Target, tetraacyldisaccharide 4'-kinase from Piroplasmida: MSNVGVNFGRFIRIRSLSDPSIQLLHFKRTLGFLRAAKSGGAHMLVLGTKHQKSLNYQQLLSQKFDNPTKVTPEIITNAPLNYDVILCFDPIRYAKLLYNINLPCVAISKVEDFYHHRDIPDAFDYLLPLTEDFLDISI

Starting nanobody, numbered sequentially along its chain: QVQLVESGGGLVQPGGSLRLSCAASRSVIAIYDVGWYRQAPGKERESVASHTVDGGTDYADSVKGRFTISRDNAKNTVYLQMNSLKPEDTAVYYCTTFLLRAGRLSWGQGTQVTVSS

Structure prediction before any mutation:
């Protein structure tokens, strides 16, 4: 089914993630989405804890979120019933479980993970590629 | 899950105007790309207008210049302003949410727009 006006997401998704300009476009798009989700009070499911120590991730989270320490397949399968957004800090681990889940899914990982693991861009709606500069800056 | 309810349809003369509204069940409409589709009798659904999370808009050629999509995130509502209506615009109009990866996620029940003399 074609959509008349969502070409920007398609444009940036088909370009190489090794290009710093494309990385920045993903970064800006994903931050805009997360800010909207936070201000709208979205209920977030947070998967994994990778990179949380190196990023002031609290700025990305809604007030209402769960970050389970044990993630079962049932939690993911039932996520559309219980949550508005999935925020994934370990997309390498979870991409295969998430690609069919009908919720907005955000991948947060080192930029290298995105271009070394091609299944990650296909499994997520928003990519937040982290570089050394972003890991050291409060956002 | 977001549930959508359309309103504002009706019978109107050619050249007239209508404003469709789409109310979302949850205060999170801001996190979705939204759009309007329509389906005339015996035809496939077609995209009419879209409004992305980051503010971009796009329109079908047949309605460009006549229709305007907008959203009010504070009221959790999406609008379609339809001007210079033609008999060819007669259809059931549906509000949708969608994501690039997943396609269309939810539909409203639809609201009938009829343009005739």
């Amino acid at each position: 089914m074609s959509n008349v006006g969502v070409n920007f997401g398609r444009f940036i998704r088909i370009r190489s993630l090794s290009d710093p300009s494309i990385q920045l476009l993903h970064f800006k798009r994903t931050l805009g989405f997360l800010r909207a989700a936070k201000s709208g009070g979205a209920h977030m499911l947070v998967l994994g804890t990778k990179h949380q120590k190196s990023l002031n991730y609290q700025q990305l989270l809604s007030q209402k979120f769960d970050n389970p320490t044990k993630v079962t397949p049932e939690i993911i399968t039932n996520a559309p019933l219980n949550y508005d957004v999935i925020l994934c800090f370990d997309p390498i681990r979870y991409a295969k479980l998430l690609y069919n889940i009908n919720l907005p899914c955000v991948a947060i990982s080192k930029v290298e993970d995105f271009y070394h693991h091609r299944d990650i861009p296909d499994a997520f709606d928003y990519l937040l590629p982290l570089t050394e500069d972003f890991l050291d800056i409060s956002i | 899950q977001v549930q959508l309810v359309e309103s504002g349809g009706g019978l109107v003369q050619p050249g007239g105007s209508l404003r469709l509204s789409c109310a979302a069940s949850r205060s999170v409409i801001a996190i979705y790309d939204v759009g309007w589709y329509r389906q005339a009798p015996g035809k496939e659904r077609e995209s009419v207008a879209s409004h992305t999370v980051d503010g971009g808009t796009d329109y079908a050629d047949s309605v460009k210049g006549r229709f305007t999509i907008s959203r009010d995130n504070a009221k959790n509502t999406v609008y379609l302003q339809m001007n210079s209506l033609k008999p060819e615009d007669t259809a059931v109009y549906y509000c949708t949410t969608f994501l690039l990866r997943a396609g269309r996620l939810s539909w409203g029940q639809g609201t009938q727009v009829t343009v005739s003399s």

All structures and binding changes described here are computational predictions rather than measurements.

## Variant 1: positions 50 and 98

The binder changes from S to K at position 50, in CDR2, and F to N at position 98, in CDR3. S50 grazes target V4 and V6, while F98 has no lasting contact. These substitutions yield predicted binding equivalent to that of the parent sequence, the best design so far, which stays in place. K50 only brushes target V6 and N98 finds no partner, so neither position appears to contribute much.

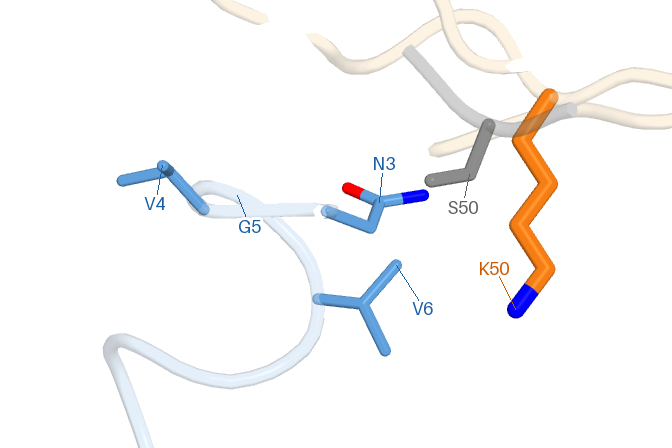
S to K at position 50 near target V4 and V6, with the old side chain gray, the new one orange and target residues blue. Dashes in these pictures mark polar contacts in a single prediction; only those that persist from model to model count as bonds in the text.

## Variant 2: positions 33 and 58

This variant has D to K at position 33, in CDR1, and D to P at position 58, in CDR2. D33 has no consistent contact, and D58 skims target V4 and N7. If both are introduced, binding is predicted to weaken, so neither is kept. No reliable pose emerges, leaving the cause unclear.

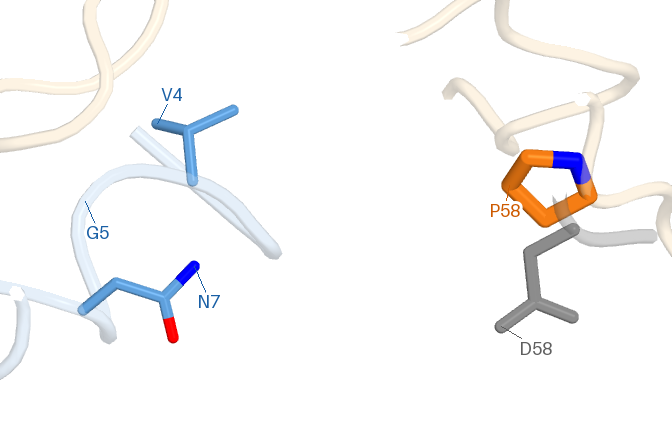
D to P at position 58, near target V4, G5 and N7.

## Variant 3: positions 32 and 58

Y to M at position 32, in CDR1, accompanies D to L at position 58. Y32 rests against target P104, and D58 lies just within reach of target V4 and N7. For this variant, modelled binding deteriorates sharply, and the parent sequence stands. Its placement is uncertain. Aromatic rings pack well against proline, so losing Y32 may matter, but position 58 could share the blame.

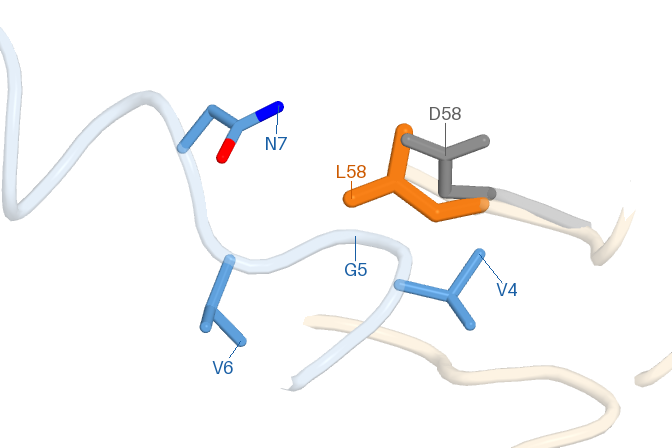
D to L at position 58, overlaid on the parent sequence's pose, with target V4 to N7.

## Variant 4: positions 27 and 31

CDR1 receives S to D at position 27 and I to D at position 31. S27 grazes target G40, while I31 packs against F33 and A37 on a target helix. The pair is a large predicted loss for binding and is dropped. There is no dependable pose, but a carboxylate is probably a poor match for that nonpolar helix face.

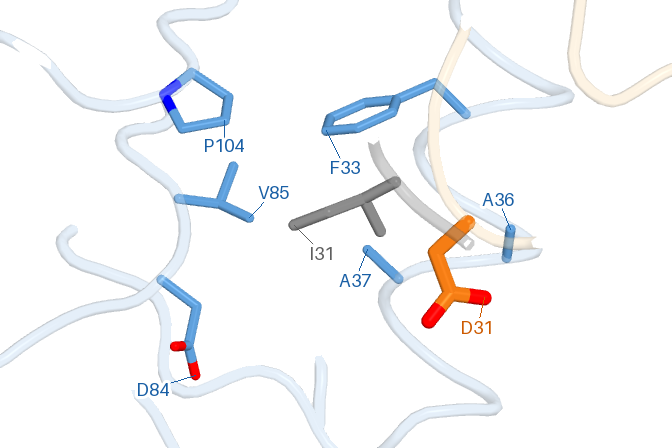
I to D at position 31, near target F33, A37 and D84.

## Variant 5: positions 28 and 50

The substitutions are V to L at position 28, in CDR1, and S to I at position 50. V28 contacts target A42 and D84, and S50 brushes target V4 and V6. Following these changes, predicted binding is enhanced, and this becomes the parent sequence.

L28 lies against target G40 and A42, whose small size may leave room for a longer side chain, while I50 makes no lasting contact. Elsewhere, binder V53 gains target F33 and binder R104 replaces L105 against target N102, but binder R26 loses its salt bridge to target D84. Leucine is the likelier contributor, though it is not tested alone.

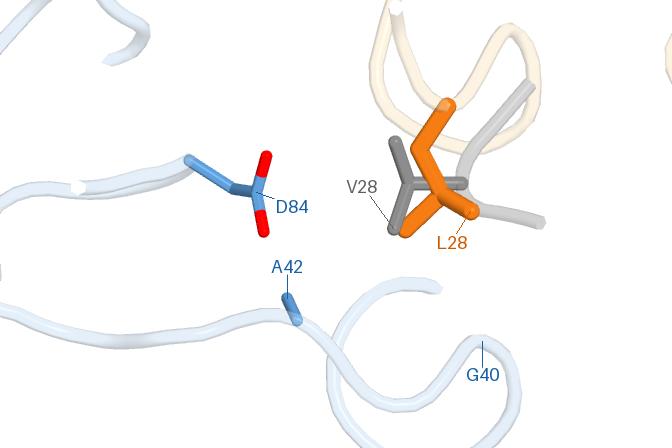
V to L at position 28, with target G40, A42 and D84.

## Variant 6: positions 58 and 99

D to S at position 58 comes with L to F at position 99, in CDR3. D58 skims target G5 and V6, while L99 packs against target N102, L103, P104 and D125. With these in place, the binder is expected to bind less well, so both are discarded. S58 has no stable partner, and F99 and binder I31 both lack the parent sequence's contact with target P104. A rigid ring may fit this loop less snugly than leucine.

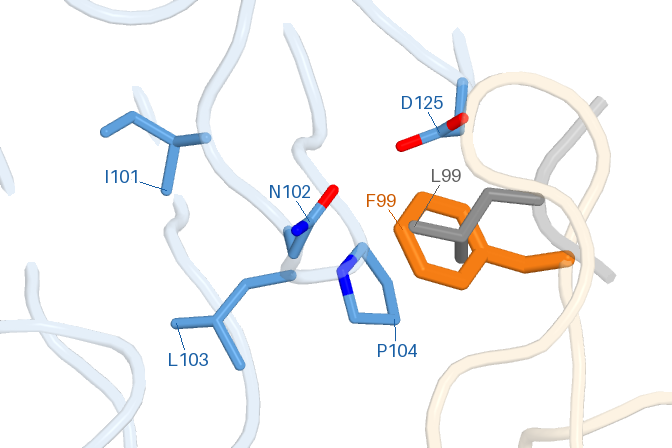
L to F at position 99, with target I101 to P104 and D125.

## Variant 7: positions 31 and 101

Here the changes are I to W at position 31 and R to Y at position 101, in CDR3. I31 touches target F33, A37, D84 and P104. R101 hydrogen-bonds to the backbone of target Y99, I101, L103 and A123, packs along target D122 to D125, and holds D125 by a salt bridge and a backbone hydrogen bond.

Together they yield a far looser predicted binder, which is set aside. No trustworthy pose is found. Tyrosine cannot reproduce arginine's charge and many hydrogen bonds, and tryptophan may crowd the target helix.

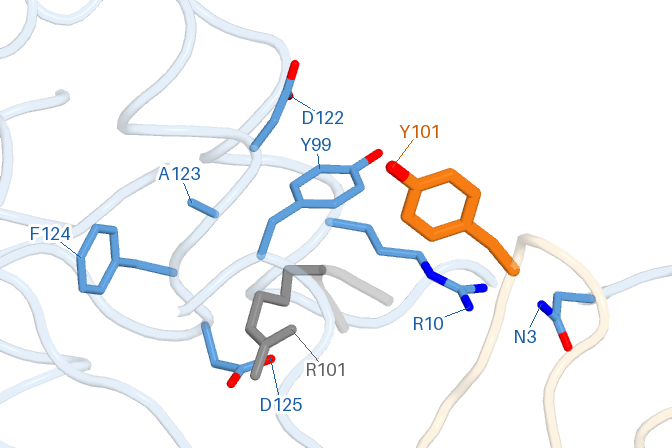
R to Y at position 101, overlaid on the parent sequence's pose, with target Y99 and D122 to D125.

## Variant 8: positions 50 and 101

I to V at position 50 is paired with R to P at position 101. I50 has no steady partner, whereas R101 bonds to the target backbone and D125. If these are introduced, binding is expected to weaken greatly, so the parent sequence remains. V50 reaches target V4, and P101 merely packs against target R13 and D125. Binder R104 picks up a salt bridge to target D125 and a hydrogen bond to target L103, apparently too little to replace the lost network.

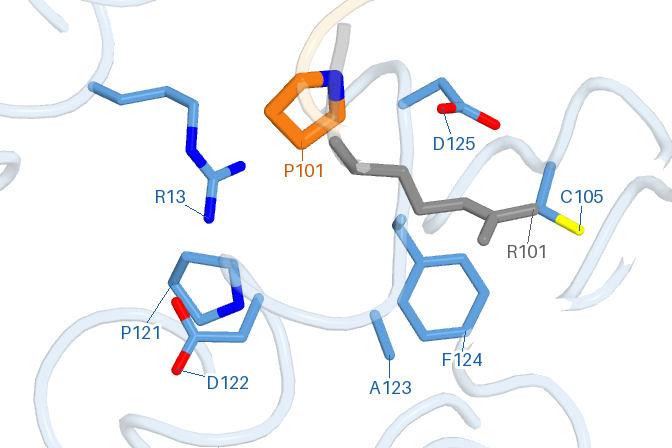
R to P at position 101, with target R13 and D122 to D125.

## Variant 9: positions 99 and 101

This variant combines L to W at position 99 and R to Y at position 101. Both original residues contact target L103 and D125. Computed binding deteriorates severely, and neither substitution is retained. The complex cannot be modelled with confidence; added bulk and lost hydrogen bonds are both plausible causes.

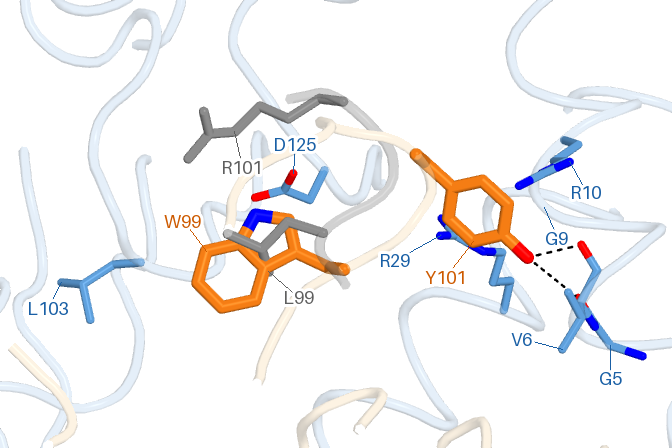
L to W at position 99 and R to Y at position 101, with target R10, L103 and D125.

## Variant 10: positions 31 and 53

I to R at position 31 joins V to I at position 53, in CDR2. Both original residues touch target F33, and I31 also reaches target A37, D84 and P104. The prediction is a heavy loss for binding, so the variant is dropped. The binder shifts, leaving R31 against target A36 and I53 against target G32, while binder L28 loses target G40 and A42. Binder R26 regains its salt bridge, but that seemingly cannot offset the disturbed nonpolar packing.

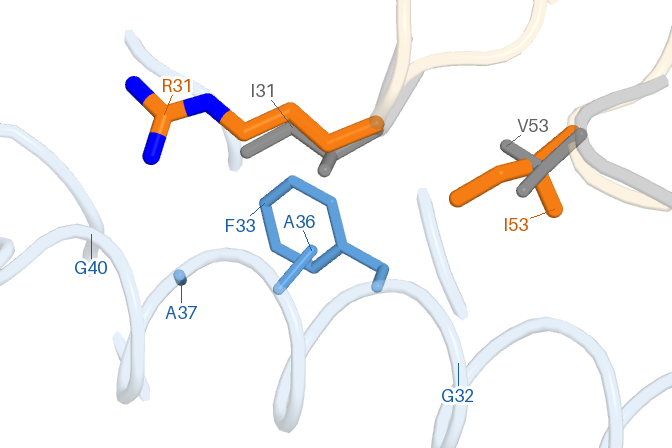
I to R at position 31 and V to I at position 53, with the earlier binder overlaid on the new pose beside target G32, F33 and A36.

## Variant 11: positions 33 and 99

The binder takes D to N at position 33 and L to I at position 99. D33 grazes target Y126, and L99 contacts target N102 to P104 and D125. Following these substitutions, modelled binding is essentially unaltered, and the parent sequence is kept. N33 has no lasting contact, while I99 retains target L103 and P104, suggesting that a similarly sized aliphatic residue suffices.

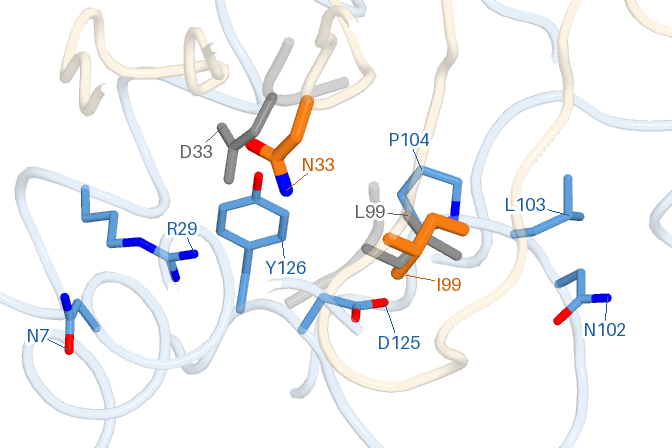
L to I at position 99 and D to N at position 33, with target L103, P104 and Y126.

## Variant 12: positions 31 and 100

I to L at position 31 is combined with L to P at position 100, in CDR3. I31 sits against target F33, A37, D84 and P104, and L100 against target G9. With both in place, the binder is predicted to bind better and becomes the parent sequence. L31 keeps all those partners except P104, P100 meets target D125 and Y126, and binder L28 trades target G40 for D84. Leucine may suit the helix face, or proline may steady CDR3; their effects are not separated.

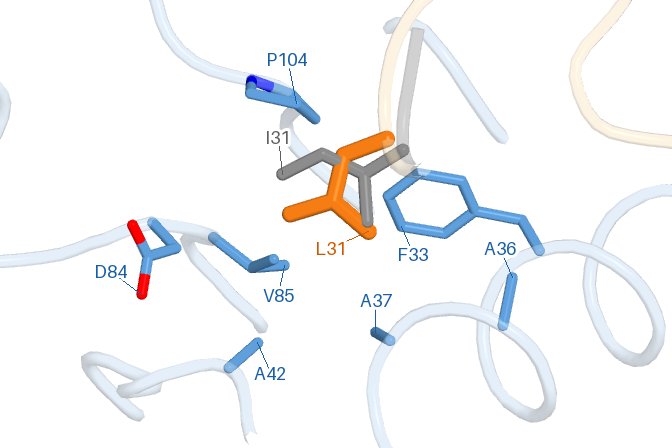
I to L at position 31, with target F33, A37, D84 and P104.

## Variant 13: positions 31 and 32

This variant carries L to I at position 31 and Y to K at position 32. L31 contacts target F33, A37 and D84, and Y32 contacts target P104. The pair yields a much looser binder in the model and is discarded. The pose moves, with I31 keeping the same partners and K32 finding none. Since earlier parent sequences accommodate I31, losing the aromatic ring is the likelier main cause.

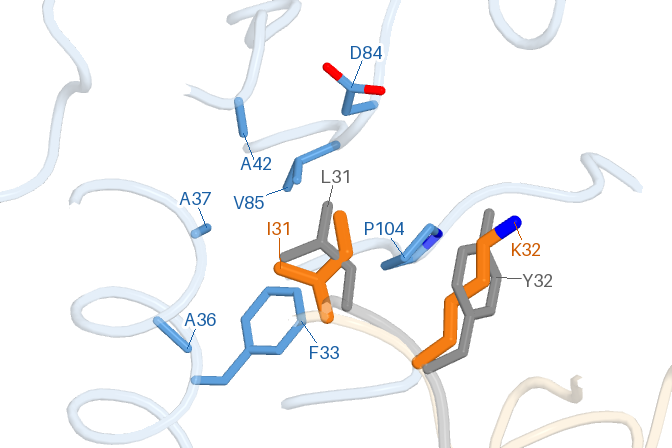
L to I at position 31 and Y to K at position 32, with target F33, A37 and P104.

## Variant 14: positions 32 and 101

Y to F at position 32 accompanies R to Y at position 101. Y32 touches target P104, while R101 now bonds to the backbone of target L98, I101, L103 and A123, as well as to D125. If both are introduced, predicted binding weakens drastically, so neither is kept. No credible pose results. Phenylalanine preserves the ring, so suspicion falls mainly on position 101.

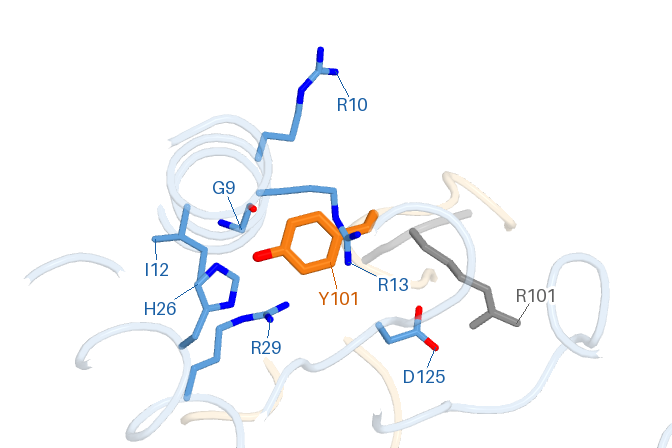
R to Y at position 101, overlaid on the parent sequence's pose, with target R10, R13 and D125.

## Variant 15: positions 50 and 101

The changes are I to T at position 50 and R to M at position 101. I50 lacks a consistent contact, and R101 holds its hydrogen bonds and salt bridge. For this variant, expected binding deteriorates, leaving the parent sequence in place. T50 touches target V6. M101 packs against target R13, D122 and D125 and keeps the backbone bond to D125, but its side chain donates no hydrogen bonds. Length alone seems insufficient.

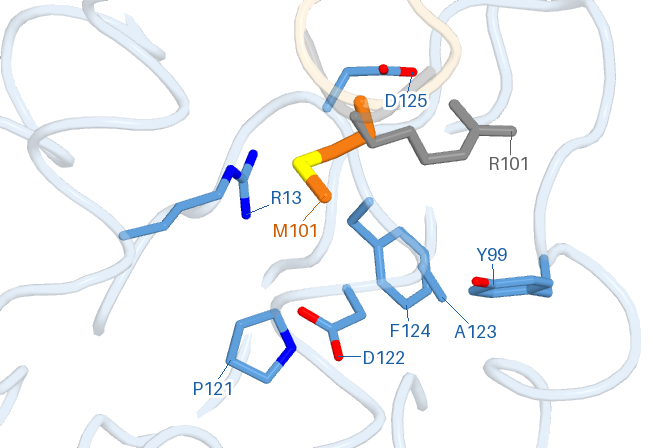
R to M at position 101, with target R13, D122 and D125.

## Variant 16: positions 52 and 100

T to V at position 52, in CDR2, comes with P to I at position 100. T52 has no steady partner, and P100 lies against target D125 and Y126. The predicted effect on binding is negligible, and the parent sequence stays. V52 also finds no partner, while I100 contacts target G9, R10 and R13. Position 100 apparently can pack against either surface, so proline seems dispensable.

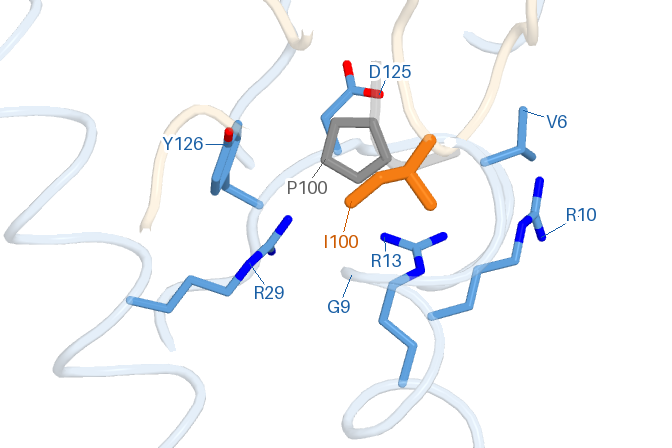
P to I at position 100, with target G9, R10, R13, D125 and Y126.

## Variant 17: positions 50 and 101

I to S at position 50 is paired with R to K at position 101. I50 makes no lasting contact, while R101 bonds to the backbone of target L98, I101, L103 and A123 and pairs with D125. Following these substitutions, computed binding is enhanced, giving a new parent sequence.

S50 has no steady contact either. K101 keeps hydrogen bonds to the backbone of target L98, I101, A123 and D125, but loses the L103 bond and the salt bridge. A positive group among backbone carbonyls may therefore matter more than the ion pair. The contacts do not explain the gain itself, and neither substitution is tested alone.

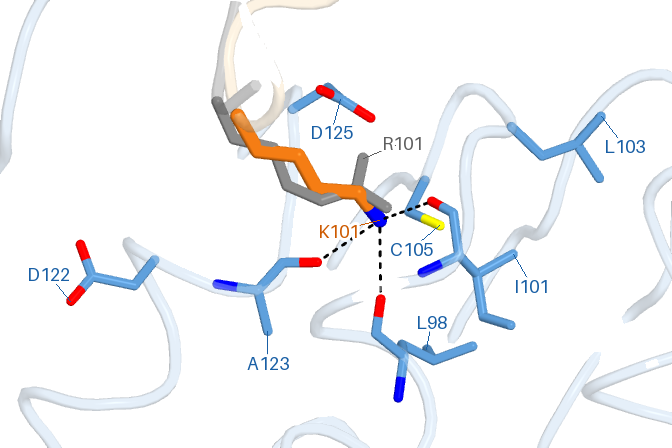
R to K at position 101, with target L98, I101, A123 and D125.

## Variant 18: positions 30 and 101

This variant has A to V at position 30, in CDR1, and K to P at position 101. A30 grazes target A36, and K101 bonds to the target backbone. With these in place, the binder is predicted to bind far worse, so both are dropped. V30 still only brushes target A36, but the pose shifts and P101 keeps just its packing against target D125. Proline's inability to donate hydrogen bonds probably accounts for much of the loss.

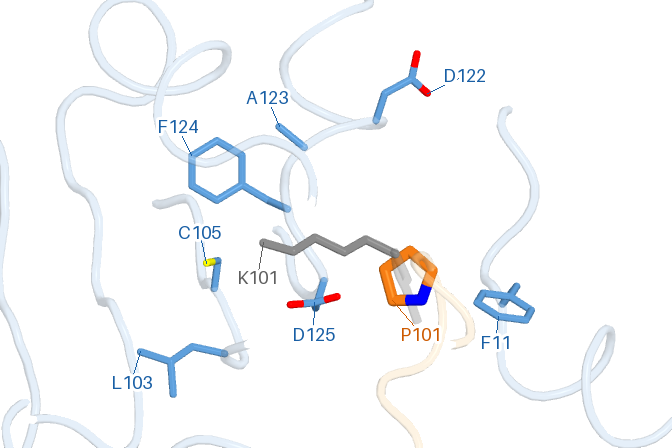
K to P at position 101, with target L103, A123 and D125.

## What the target favors

The best design overall is variant 17: QVQLVESGGGLVQPGGSLRLSCAASRSLIALYDVGWYRQAPGKERESVASHTVDGGTDYADSVKGRFTISRDNAKNTVYLQMNSLKPEDTAVYYCTTFLPKAGRLSWGQGTQVTVSS

It has a confidently modelled interface and is predicted to bind far better than the starting nanobody. It carries V to L at position 28, I to L at position 31, L to P at position 100 and R to K at position 101; position 50 is back to serine.

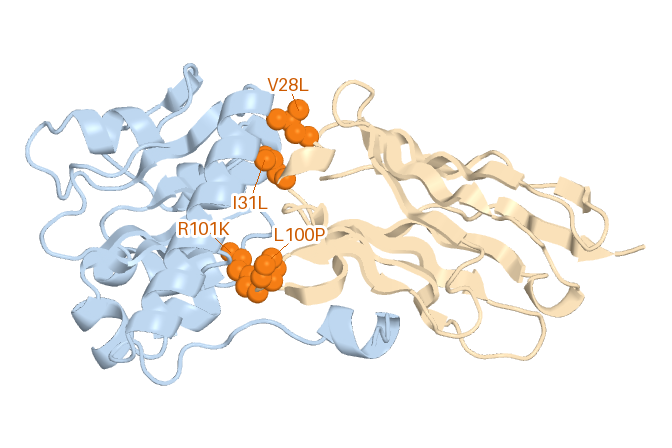
The final complex, with the target pale blue, the binder pale orange and side chains that differ from the start as orange spheres.

The predictions favor a long, positive hydrogen-bond donor at binder position 101, lysine or arginine, reaching the backbone of target L98, I101 and A123. They favor medium aliphatic residues at position 28, against target A42 and D84, at position 31, against target F33 and A37, and at position 99, against target L103 and P104. Binder Y32, also on target P104, is best retained. Position 100 accepts proline or isoleucine, and position 50 appears permissive.

Because substitutions come in pairs, the cautions are inferences. The predictions disfavor tyrosine, proline or methionine at binder position 101, charge or great bulk at position 31, aromatic rings at position 99, and replacing Y32 or, less clearly, D58.